User: The target is YaaA, an S4 domain-containing protein from the Terrabacteria group, and the binder is an 86-residue minibinder.

Target sequence: MEIKIDSDYIKLDQALKYADVVSTGGHAKILIQDGFVKVNGEVETRRGKKLRSGDTVEVEGEIITIV

Starting design: SLLDAVLEEARREYEEIKKIVAGGSERLRKEVERHYKVARRIIEQGAKDFAGDSPEVQSRRLYALMRKLMRMLRRKAEREAAKEEQ

Where is the site?

Expert: It covers the target's helical face from G25 to D34, the loop from D20 to T24, and loop residues F36 and E60. The binder meets it with helices 2 and 3. All structures and effects here come from computed predictions, not measurements.

User: Take the start as the reference, meaning the best design so far. What does Q45M/R75E do to the binder?

Expert: It ranks worse and is dropped. In the reference, Q45 on helix 2 rests against target I30, and R75 on helix 3 forms a salt bridge with target E62. The variant cannot be placed reliably; repulsion between E75 and target E62 is plausible, but neither mutation is isolated.

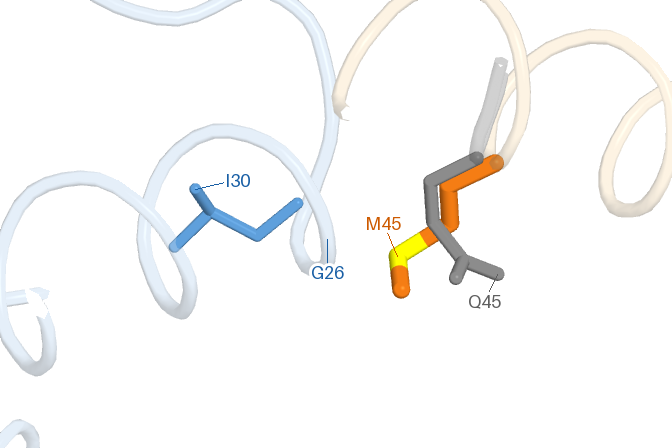
Q45M near target G26 and I30, with the old side chain gray, the new one orange and target residues blue. Throughout, dashed lines are the polar contacts of just the one model drawn; a bond that most other predictions lack is treated as absent in the text.

User: What about M72W?

Expert: It is predicted to bind more tightly and becomes the reference. On helix 3, methionine touches target V21 and E60, whereas tryptophan touches target L31 and E60. The broad ring probably covers more of the nonpolar surface there.

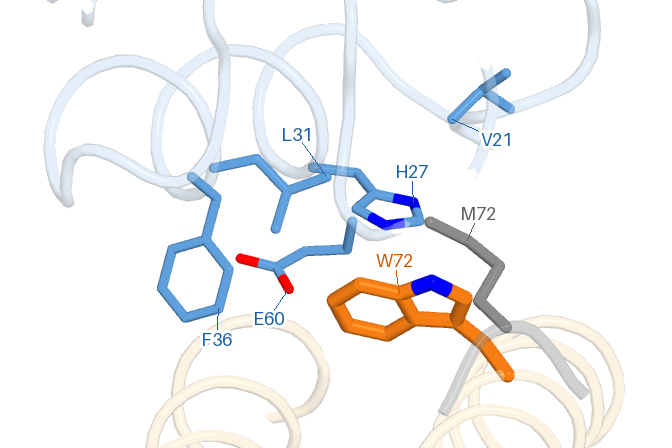
M72W with target V21, H27, L31, F36 and E60.

User: And L65Y/K76A?

Expert: Predicted affinity falls sharply, so the reference stands. On helix 3, L65 only grazes target S23 and H27, and K76 grazes target E60. Such light contacts do not explain the loss, and the variant has no dependable pose.

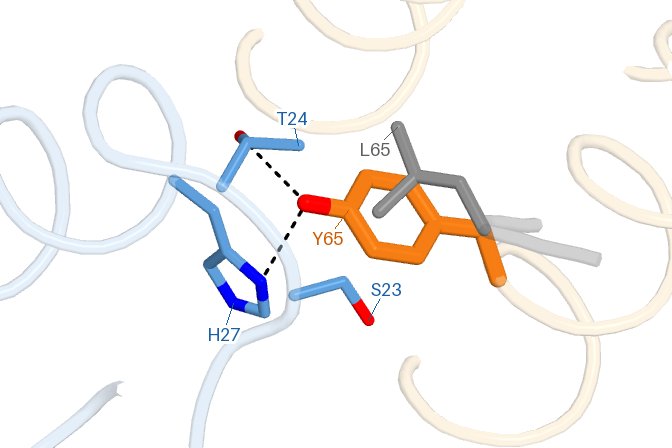
L65Y beside target S23, T24 and H27.

User: How does Y63F fare?

Expert: It ranks about the same and is not kept. Neither ring at this helix 3 position makes a lasting target contact, which may be why removing the hydroxyl matters little.

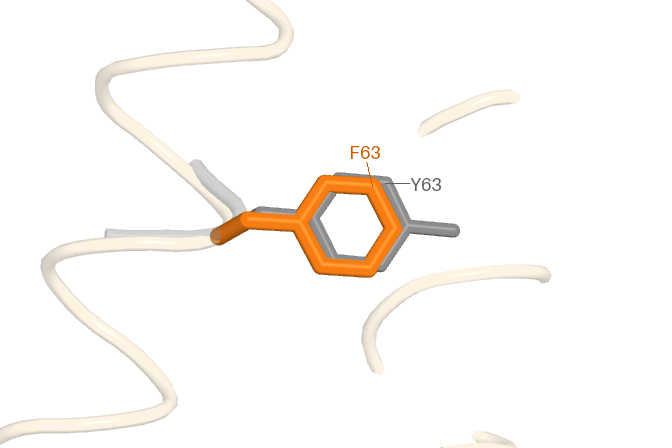
Y63F, with no target residue close enough to draw.

User: What happens with K68R?

Expert: Predicted affinity rises, and K68R joins M72W in the reference. The lysine on helix 3 forms a salt bridge with target D20 and a hydrogen bond to its backbone. Arginine keeps these, lies against target V22, and adds hydrogen bonds to the V22 backbone and target S23. Its guanidinium group donates in several directions, which seems to suit this loop.

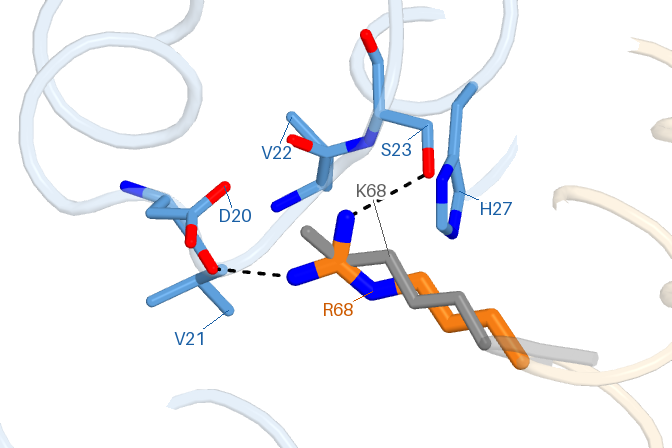
K68R with target D20, V21, V22, S23 and H27.

User: And D49E?

Expert: Predicted affinity is essentially unchanged, so D49 stays. This helix 2 aspartate brushes target T24 and G26. The longer glutamate makes a hydrogen bond to the G26 backbone, without evident benefit.

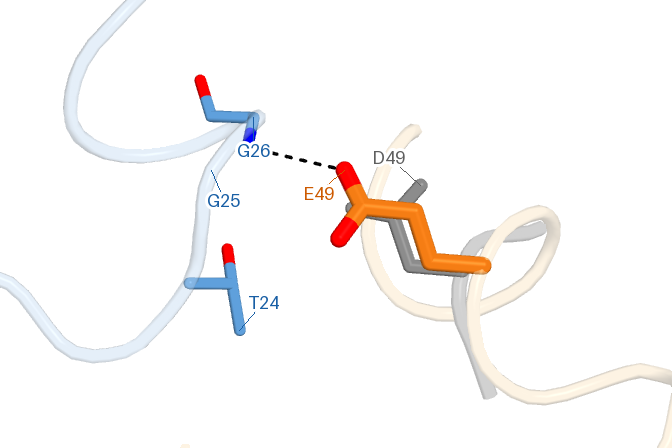
D49E near target T24, G25 and G26.

User: What does the trial of H35G/R41H show?

Expert: The pair is expected to hurt badly and is discarded. On helix 2, H35 contacts target F36 and hydrogen-bonds to target E60, while R41 forms a salt bridge with target D34. The variant's placement is uncertain. Glycine removes a side chain and may loosen the helix, and histidine is shorter than arginine and mostly neutral, so either could contribute.

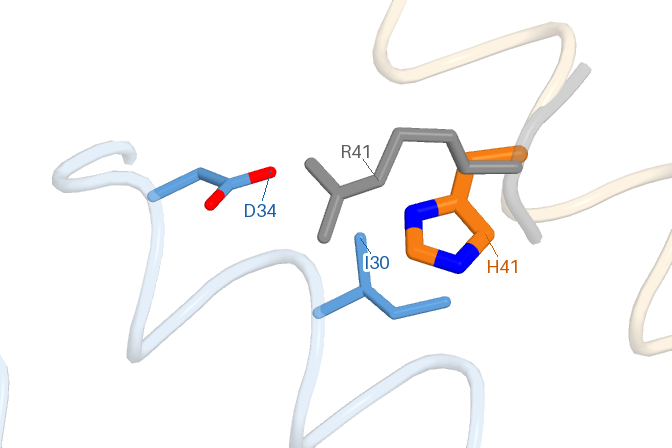
R41H with target I30 and D34.

User: How about L65K/K76R?

Expert: It ranks far worse, leaving the reference unchanged. There, binder L65 skims target S23 and H27, and binder K76 now forms a salt bridge with target E60. No trustworthy pose emerges for the variant. A charge at position 65 may be unwelcome, but the mutations cannot be separated.

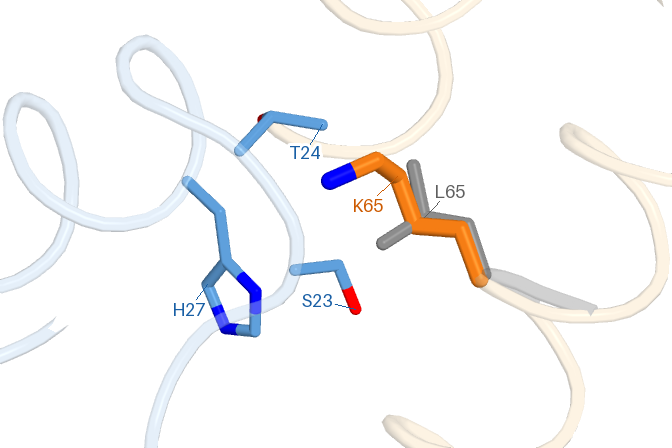
L65K laid onto the earlier design's pose, with target S23, T24 and H27.

User: And H35R/D49E?

Expert: This pair is expected to enhance affinity, and both mutations enter the reference. Binder R35 keeps the contact with target F36 and replaces histidine's hydrogen bond to target E60 with a salt bridge. Binder E49 again bonds to the backbone of target G26. Elsewhere, binder R41 gains contact with target I30 as binder Q45 loses its hold there, and binder I42 loses target L31. Since D49E alone makes little difference, H35R probably supplies the gain, though it may depend on its partner.

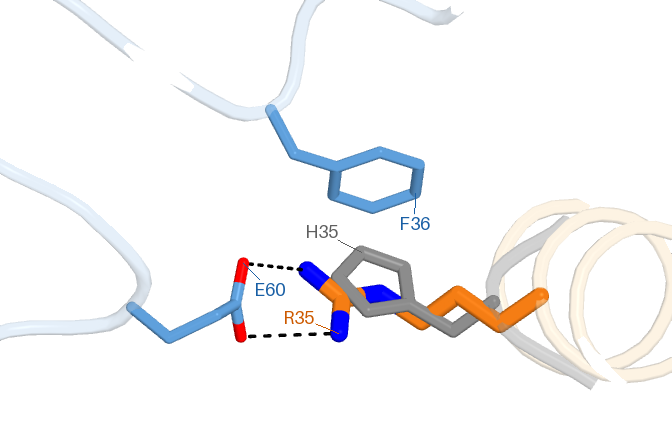
H35R with target F36 and E60.

User: What does V38Y/F50Y do?

Expert: It is predicted to bind much more weakly and is set aside. On helix 2, V38 sits against target F36, and F50 against target T24. The variant has no reliable placement. Tyrosine may be too bulky at position 38, although the added hydroxyl at position 50 could also matter.

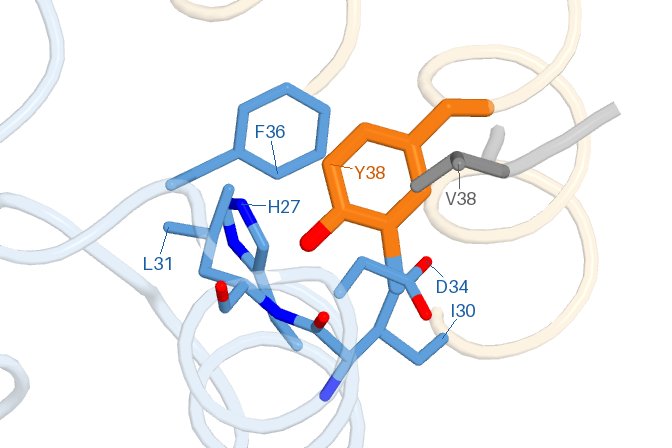
V38Y among target H27, I30, L31, D34 and F36.

User: What about I42S?

Expert: Predicted affinity drops steeply, so I42 stays. This helix 2 isoleucine lies against target H27 and I30, and with serine the complex cannot be modelled confidently. A small polar side chain probably fails to supply the nonpolar packing needed at the centre of the site.

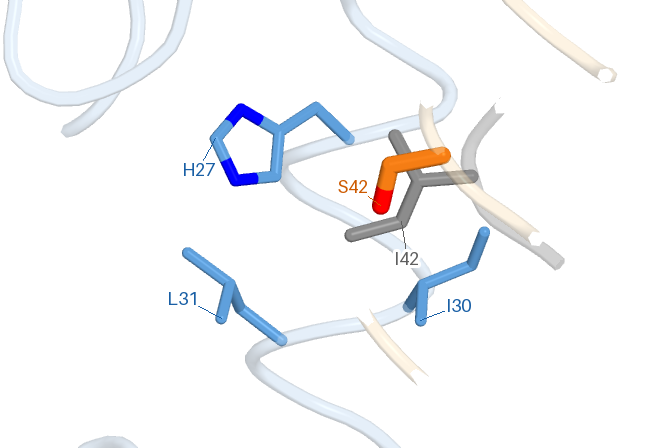
I42S with target H27, I30 and L31.

User: And V38Y/Q45Y?

Expert: It ranks far worse and is not adopted. Binder V38 contacts target F36, while binder Q45 now only skirts target G26, K29 and I30. The new contacts are uncertain. Both trials containing V38Y fare poorly, which suggests crowding, but neither isolates it.

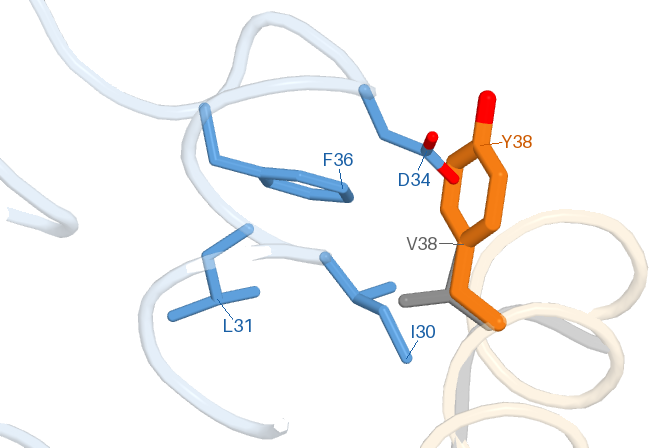
V38Y laid onto the earlier design's pose, with target I30, L31, D34 and F36.

User: How does V38L/E49W compare?

Expert: It is expected to reduce affinity greatly, and the reference holds. Leucine enlarges the side chain facing target F36, and tryptophan replaces the glutamate bonded to the backbone of target G26. With no credible pose for the variant, excess bulk at either position is only a guess.

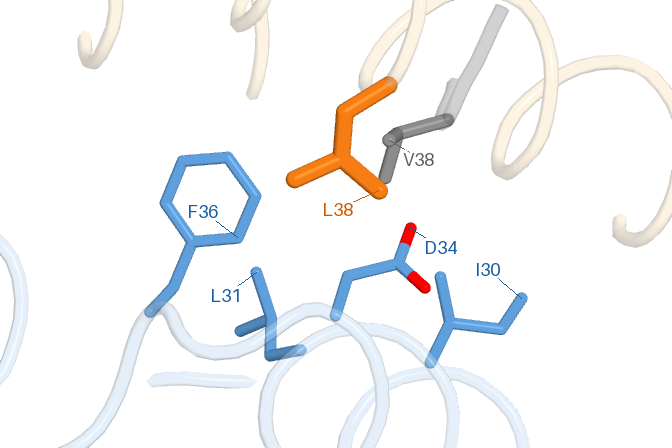
V38L near target I30, L31, D34 and F36.

User: What happens with R68Q?

Expert: Predicted binding is far weaker, so arginine remains. In the current reference, R68 forms a salt bridge with target D20, leans on target V22, and hydrogen-bonds to target S23 and the backbones of target D20 and V21. Glutamine keeps only the V21 bond.

Binder I42, E49 and L65 gain contacts with target L31, T24 and H27 respectively, while binder R41 loses target I30 and binder W72 loses target F36. The gains apparently cannot replace arginine's charge and hydrogen bonds.

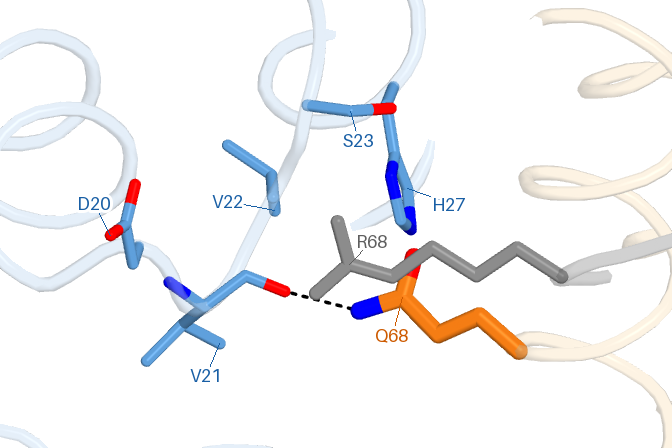
R68Q with target D20, V21, V22, S23 and H27.

User: And R34G/L65R?

Expert: This pair is expected to hurt greatly and is left out. Binder R34 on helix 2 lightly touches target D34 and F36, as binder L65 does target S23 and H27. The variant's pose is unresolved, and those faint contacts offer no explanation. Glycine might weaken the helix, or arginine might fit poorly at position 65.

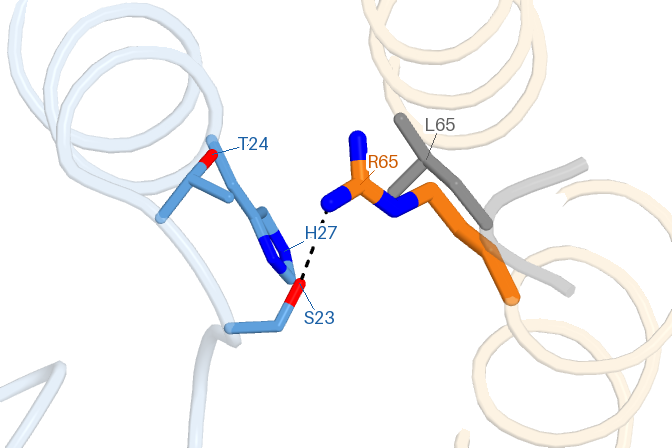
L65R beside target S23, T24 and H27.

User: What about W72R/K76W?

Expert: It ranks far worse and is not carried forward. Binder W72 covers target L31, F36 and E60, whereas R72 forms salt bridges with target E60 and E62. Binder K76 has no stable contact in this reference, while W76 rests on target E60.

Binder R35 loses its salt bridge to target E60, binder R79 gains a hydrogen bond to that residue's backbone, and binder R68 shifts its packing from target V22 to D20. The new charge pairs seem a poor exchange for the aromatic packing, though neither mutation is tested alone.

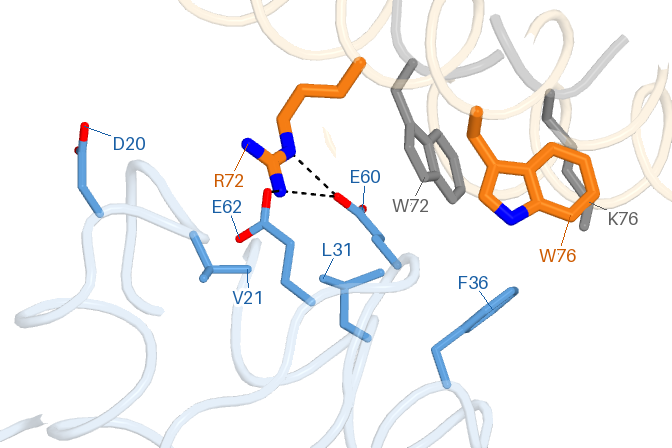
W72R/K76W with target D20, V21, L31, F36, E60 and E62.

User: Which design is best overall?

Expert: The one carrying H35R/D49E/K68R/M72W. It ranks far better than the start, and its interface is predicted with confidence.

Final design: SLLDAVLEEARREYEEIKKIVAGGSERLRKEVERRYKVARRIIEQGAKEFAGDSPEVQSRRLYALMRRLMRWLRRKAEREAAKEEQ

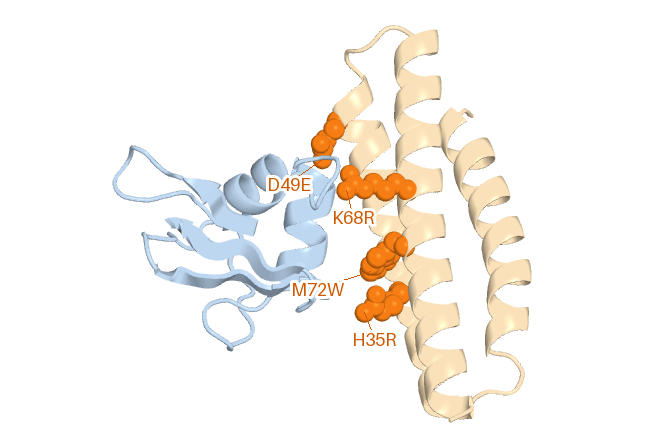
The final complex, with the target pale blue, the binder pale orange and side chains that differ from the start as orange spheres.

User: What does this target want from a binder?

Expert: The predictions favor a nonpolar centre bordered by arginines. In the centre, they favor isoleucine at binder position 42, against target H27 and I30, and tryptophan at 72, over target L31, F36 and E60. Binder V38, F50 and L69 add packing against target F36, T24 and H27 respectively, though their separate contributions are untested.

At the edges, they favor arginine at binder position 68 for the target's D20 to S23 loop, and probably at 35 for target E60. Binder R41 pairs with target D34, and either aspartate or glutamate serves at binder position 49.

The clearest things to avoid in the binder are a small polar residue at 42 and a neutral glutamine at 68. Larger residues at 38, replacements for L65, glycine in helix 2 and arginine at 72 also accompany large predicted losses, but that evidence comes only from paired mutations.